# Designing a minibinder against a Sinorhizobium carboligase

The target is an ATP-dependent carboligase from Sinorhizobium, or possibly one domain of it. Its site combines a helix, neighbouring strands and their flanking loops.

Target sequence: MNKCKRRASFVILGFEPSIVPGTIGRLLLAARKGEGLGYVGGCGTGWTEDLSRELRQLLEGIATKTPAVDLKGRGPVFTEPLLVAEIAYSAWTEDGKLRHPSLKGIRERADDATIYELNSSAHIQRGHSVHVSRQRGRPTEEASGVTA

Starting binder, 64 residues: PFRMSARTIARIAAVIRRRNGGNAAVTIARLLHFIDFLERINRYFDDADDDDDAYYYRRRRRRN

Predicted structure:
Amino acid sequence: MNKCKRRASFVILGFEPSIVPGTIGRLLLAARKGEGLGYVGGCGTGWTEDLSRELRQLLEGIATKTPAVDLKGRGPVFTEPLLVAEIAYSAWTEDGKLRHPSLKGIRERADDATIYELNSSAHIQRGHSVHVSRQRGRPTEEASGVTA
Amino acid sequence: PFRMSARTIARIAAVIRRRNGGNAAVTIARLLHFIDFLERINRYFDDADDDDDAYYYRRRRRRN
């Protein structure tokens, strides 16, 4: 069921316009990555058309020519990284992007500790210490090849 | 819902002010619009979240 959606907060990097004039097609999102930010994809759902139009006007008011992450593209309008989106999502893609994200709130960026953190060193250390995948360690042991 | 801290308001105001050439009246007007929008959008999403929580808990936990 889709009740397994997770929630986390991400910095808003800007938006891609929609084909519907004056609206947003996707919000572009970043997580913390070391001392900076890393792009994690865009969120294209979770708002009404009216909210989309007003949000676009506000984001254009803080537009910047210097994206907060190293993103390439000519369609996006990048913005100062002053806002945080609360996002519900189901998983991460293999390319490190949010799967099925939807908008659940927008707040001012006040406390970076609440922003999702990408942690690539955990992947490396997980290869050494097997504490990690709790789902791997528990249910399968009983389920499987144990021939008593 | 939460209200913006003065520090956060000052950050947003500084960006808005820079983009409009330092015009104080325009800065204030746009800042008030920004704050009003964030309060409204958070209330919109808080109502939806609250409904889900209340619906879950009240339905499950109200059996006496």

The binder's two helices face the target helix around L51 to I62 and the strands containing L83 and L103 to E108. All structures and binding effects here come from computation, not measurement. Each round makes substitutions in the binder and compares the result with the parent sequence, the best design so far.

## Helix 2 and the N-terminal loop

Round 1. In helix 2, binder I41 packs against target L51 and I106, and binder F45 against target L103, K104 and G105. True or false: I41F+F45N binds less tightly than the parent sequence.

Prediction: True, it binds less tightly. F41 additionally reaches target L103 and G105, while N45 touches only K104, hydrogen-bonding to its backbone. Crowding at 41 or lost nonpolar cover at 45 could be responsible.

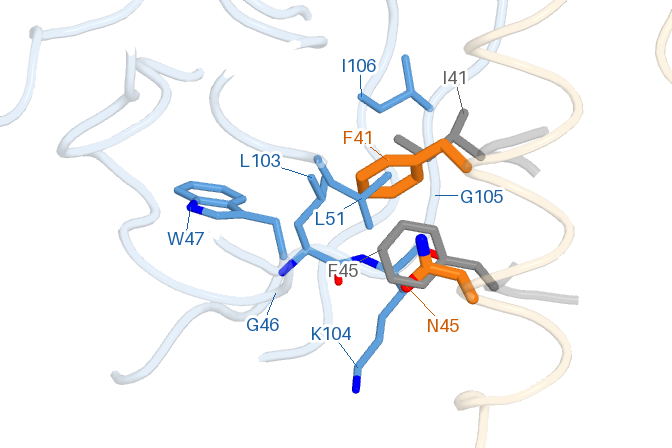
I41F+F45N near target L51 and L103 to I106, with old side chains gray, new ones orange and target residues blue. Only one of the repeated predictions is pictured each time, with dashes for its possible hydrogen bonds; only those that persist from model to model count as bonds in the text.

Round 2. Binder R3, in the N-terminal loop, only grazes target E108. What is your best estimate: does R3K strengthen, weaken or preserve binding?

Prediction: It preserves binding. Lysine keeps both the positive charge and the glancing contact.

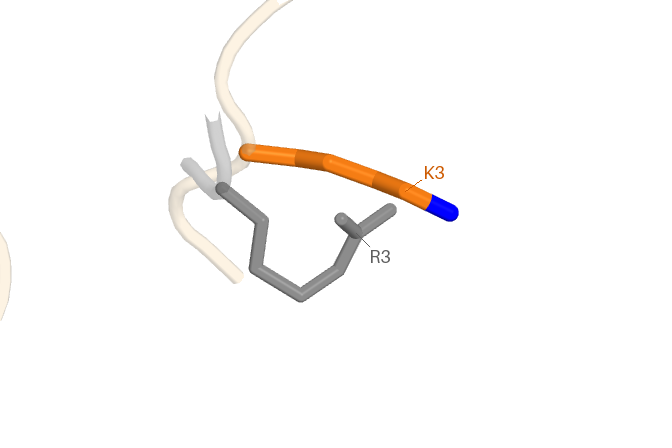
R3K, with no target residue close enough to draw.

Round 3. Binder Y56, far along helix 2, brushes target K3. Does Y56F make the binder less sticky toward the target?

Prediction: No, about equally sticky. F56 makes no lasting contact, suggesting that the tyrosine hydroxyl contributes little.

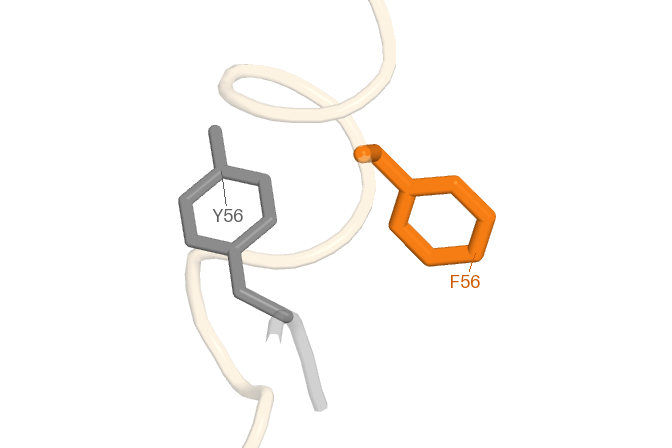
Y56F, with the old binder overlaid on the new pose and no target residue within drawing range.

## Helix 2 along the target helix

Round 4. Binder F37 rests on target E54, L55 and L58. Should F37L be avoided?

Prediction: No, it boosts binding greatly. L37 packs against target E54, Q57 and L58. Binder I41 now also reaches target E54 and L58, and binder Y44 meets target T48. Removing the bulky ring probably lets the helices settle together. F37L joins the parent sequence.

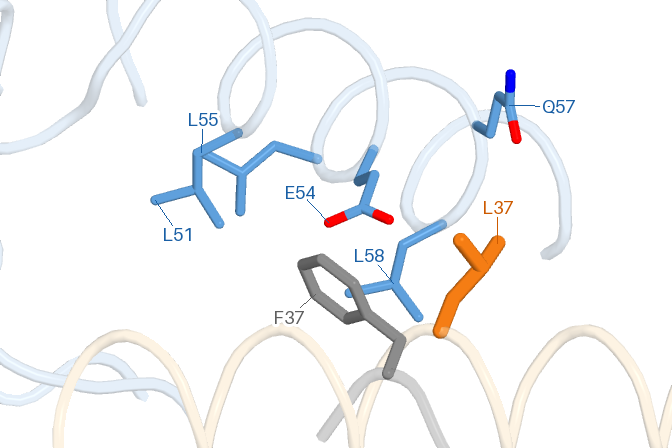
F37L beside target E54, L55, Q57 and L58.

Round 5. Binder I41 now contacts target L51, E54, L55 and L58, while binder Y57 has no stable partner. Does I41M+Y57Q reduce affinity?

Prediction: No, affinity seems steady. M41 keeps those contacts except L51, and Q57 stays unengaged. Flexible, nonpolar methionine appears to fit much the same space as isoleucine. The parent sequence stays.

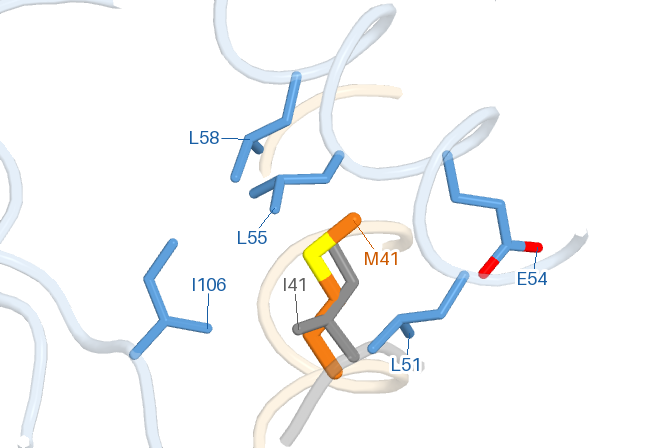
I41M among target L51, E54, L55, L58 and I106.

Round 6. Binder R60, near the end of helix 2, has no regular contact with the target. True or false: R60Q loosens binding.

Prediction: False; binding is roughly equal. Q60 also finds no partner, so this charge seems dispensable.

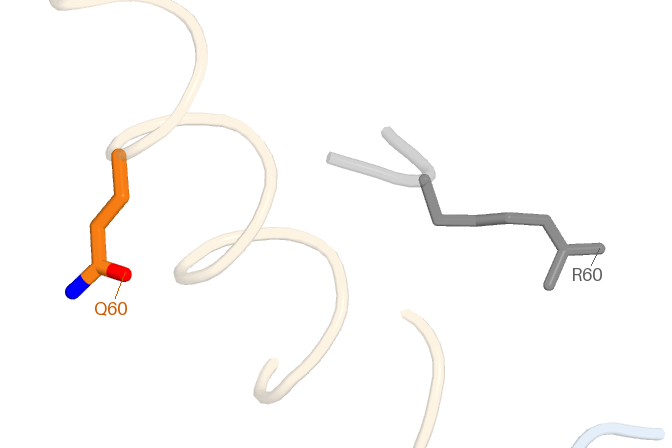
R60Q, with the old binder overlaid on the new pose and no target residue near enough to show.

Round 7. Binder I41 lies against the target helix, and binder F45 bridges target L51 and L103 to G105. Would you estimate that I41V+F45W strengthens, weakens or preserves binding?

Prediction: It weakens binding. W45 keeps the same partners, and V41 trades target L58 for I106. Binder Y44 loses target T48, and binder D49 loses its salt bridge to target R7. A smaller residue beside a larger one may shift the helix, but neither substitution can be singled out.

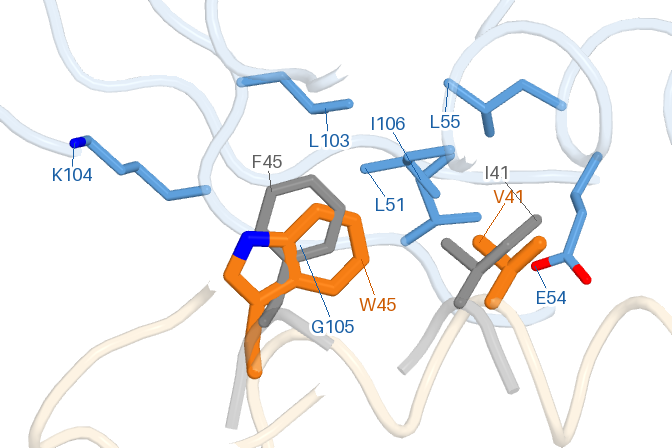
I41V+F45W near target L51, E54, L55 and L103 to I106.

## Around target E108 and A63

Round 8. Binder R3 skims target E108, while binder R19, in helix 1, hydrogen-bonds to the backbone of target E60 and A63. Does R3I+R19H make the binder less sticky?

Prediction: No, about as sticky as before. I3 remains peripheral, and H19 bonds to the backbone of target G61 and A63, plausibly standing in for arginine. Binder S5 and T8 gain hydrogen bonds to target E108, but the parent sequence stays.

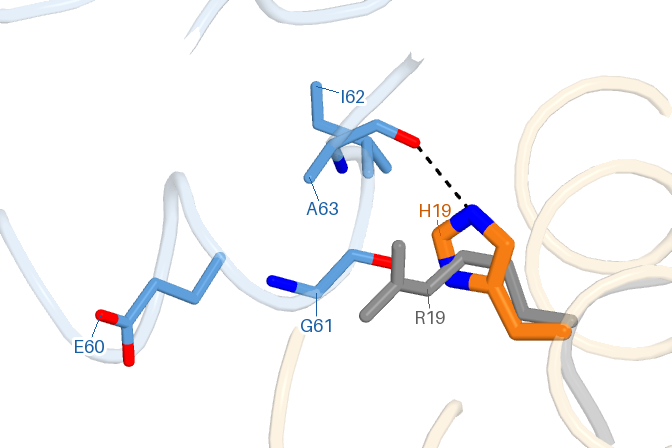
R19H beside target E60, G61, I62 and A63.

Round 9. Binder M4, in the N-terminal loop, packs against target E108. Is M4L a substitution to avoid?

Prediction: No, it improves binding. L4 keeps that packing, and binder S5 and T8 form hydrogen bonds to target E108. Leucine may steady the loop, although the same bonds appear in round 8 without a predicted gain, so they cannot fully explain this one. M4L is carried forward.

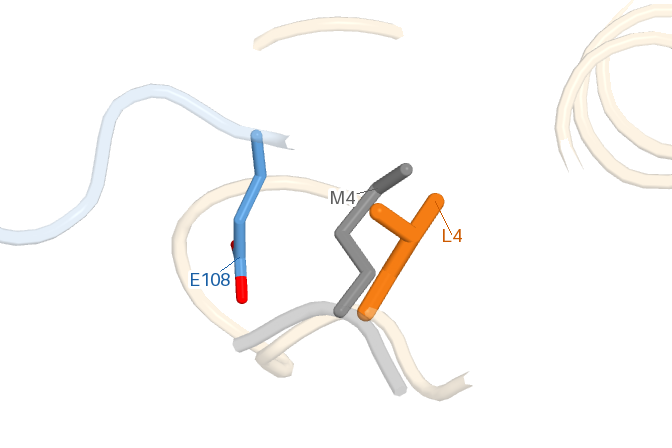
M4L next to target E108.

Round 10. In helix 2, binder L38 packs against target L58 and I106, while binder D53 has no consistent partner. Does L38Y+D53A lower affinity?

Prediction: No, affinity seems to increase. Y38 packs against target L83, I106 and R107 and hydrogen-bonds to the E108 backbone. Binder F2 gains target R107, while binder L4 leaves target E108. Tyrosine's nonpolar ring and polar tip plausibly suit this strand edge. A53 makes no steady contact but could stabilize the binder's helix, so the credit stays with the pair. Both enter the parent sequence.

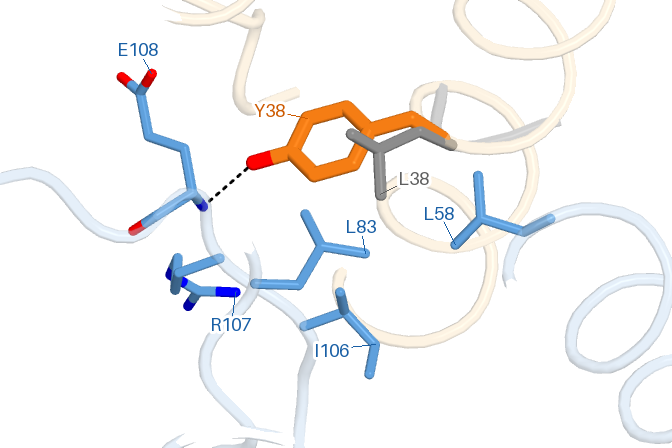
L38Y near target L58, L83 and I106 to E108, with the old binder overlaid on the new pose.

## Helix 1 and the middle of helix 2

Round 11. Binder R19 hydrogen-bonds to the backbone of target E60, G61 and A63. True or false: R19L binds less tightly than the parent sequence.

Prediction: False; binding is about the same. L19 gives up those bonds and packs against target I62. Either the packing compensates or the bonds add little.

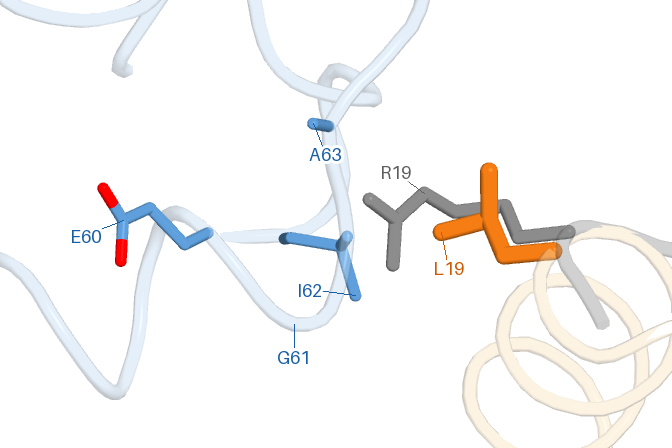
R19L alongside target E60 to A63.

Round 12. Binder I41 now touches target L51, E54, L55, L58 and I106. By your estimate, does I41F alone strengthen, weaken or preserve binding?

Prediction: It weakens binding. F41 retains only target L51 and L55, and binder Y44 loses target T48. The rigid ring probably fits poorly between the target's helix and strand.

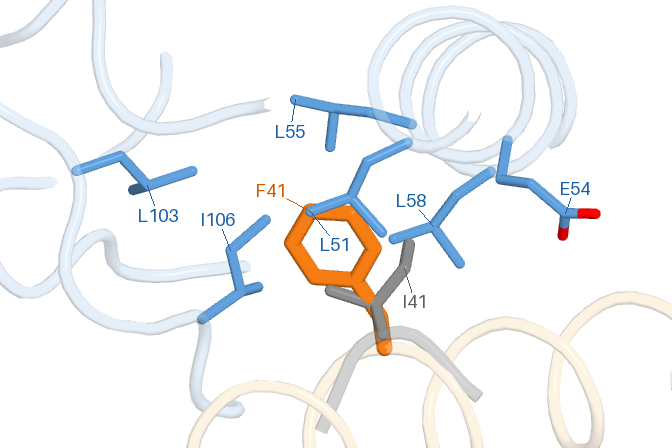
I41F among target L51, E54, L55, L58, L103 and I106.

Round 13. Binder R19 still bonds to the backbone of target E60, G61 and A63. Is the binder less sticky with R19K?

Prediction: No, similarly sticky. K19 keeps only the bond to A63, further suggesting a tolerant position.

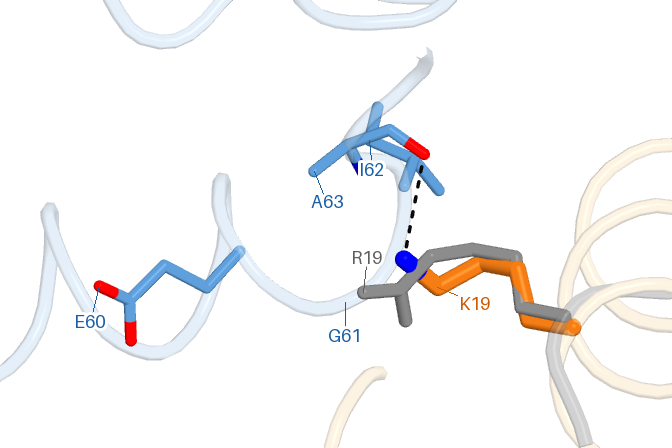
R19K near target E60 to A63.

Round 14. Binder R18, in helix 1, forms a salt bridge with target E80 in the starting design but has no persistent contact in the parent sequence. Should R18K be avoided?

Prediction: Not necessarily; it is neutral. K18 is likewise unengaged and keeps the charge, so little seems to change.

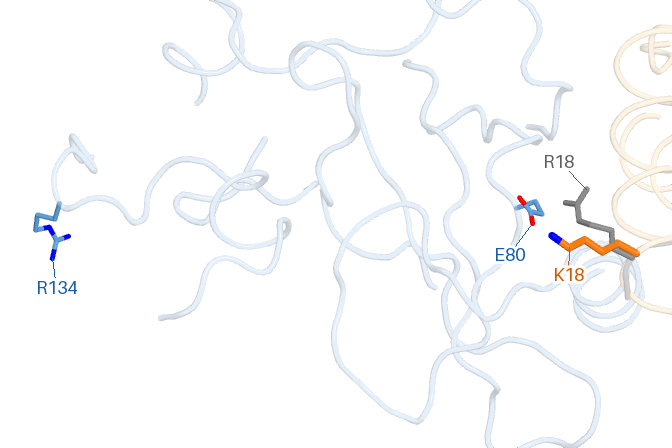
R18K with target E80 and R134.

Round 15. Binder I41 remains nestled among target L51, E54, L55, L58 and I106. Does I41Y reduce affinity?

Prediction: Yes, affinity seems to fall sharply. Y41 reaches target L103 but loses E54 and L58, and binder Y44 again leaves target T48. Tyrosine likely combines phenylalanine's awkward bulk with the cost of placing a hydroxyl in nonpolar surroundings.

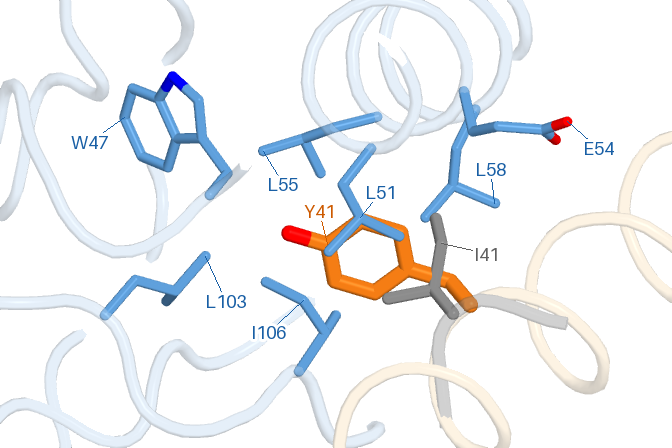
I41Y amid target W47, L51, L55, L58, L103 and I106.

Round 16. Binder I16, in helix 1, makes only fleeting contact with target G61. True or false: I16V weakens binding.

Prediction: False; binding is roughly unchanged. V16 is equally marginal, so the missing carbon probably matters little.

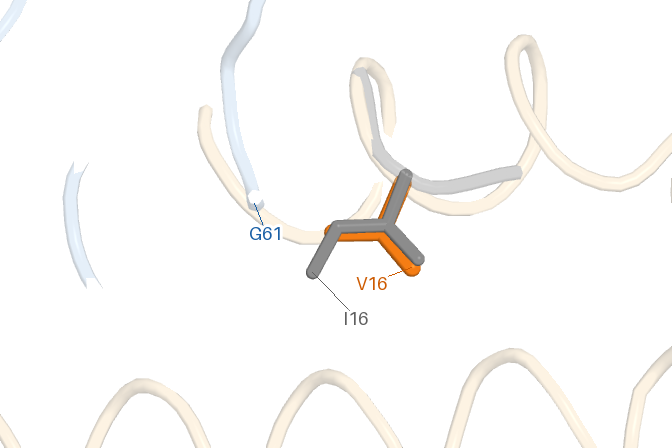
I16V near target G61.

Round 17. Binder F2, in the loop, packs against target R107, and binder T8, in helix 1, packs against and hydrogen-bonds to target E108. Would you expect F2E+T8R to strengthen, weaken or preserve binding?

Prediction: It weakens binding. E2 scarcely reaches target R107, and R8 packs against target E108 and A110 without the hydrogen bond. Despite the complementary charges, no salt bridge appears. The lost ring packing, the lost bond or both may be responsible.

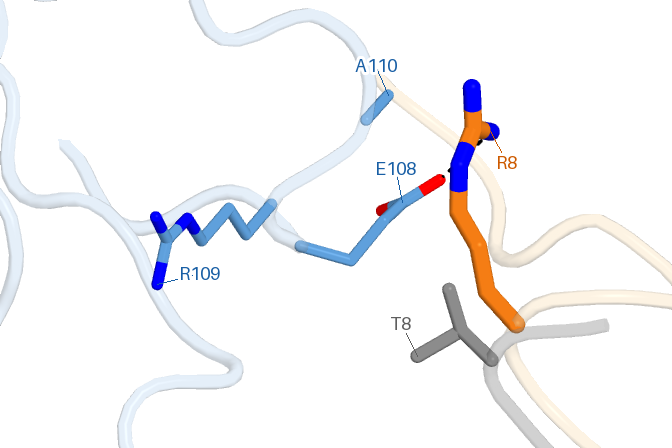
T8R beside target E108, R109 and A110.

## What this target wants

The best design carries M4L+F37L+L38Y+D53A. It is predicted to bind far better than the starting design, with a confidently modelled interface.

Final sequence: PFRLSARTIARIAAVIRRRNGGNAAVTIARLLHFIDLYERINRYFDDADDDDAAYYYRRRRRRN

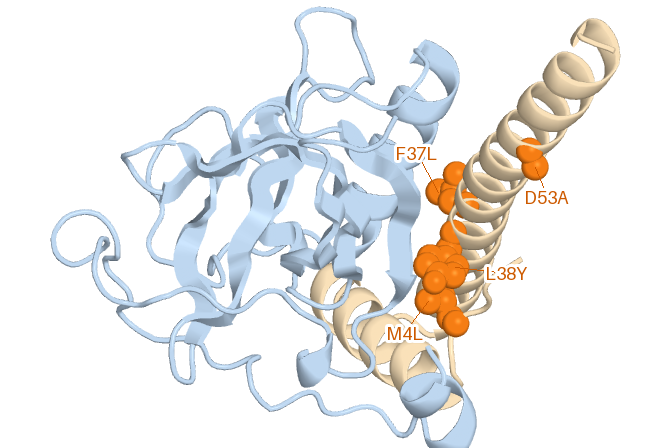
The final complex, with the target pale blue, the binder pale orange and side chains that differ from the start as orange spheres.

The predictions favor a closely fitted, nonpolar face on binder helix 2. Leucine at 37 suits the target helix much better than phenylalanine. Position 41 favors isoleucine, with methionine apparently tolerated. Binder F45 is worth keeping over target L51 and L103 to G105, although its replacements appear only alongside changes at 41. Binder F34, Y44 and the salt bridge from binder R40 to target E54 also support the modelled interface but go untested.

Along the target strand from I106 to E108, the predictions favor packing combined with hydrogen bonds: binder Y38, introduced with A53, together with F2, L4 and T8. Binder positions 3, 16, 18, 19, 56, 57 and 60 appear tolerant of the substitutions tried. The predictions argue against aromatic rings at 41, especially tyrosine, and against replacing F2 and T8 together with charged residues merely because opposite charges lie nearby.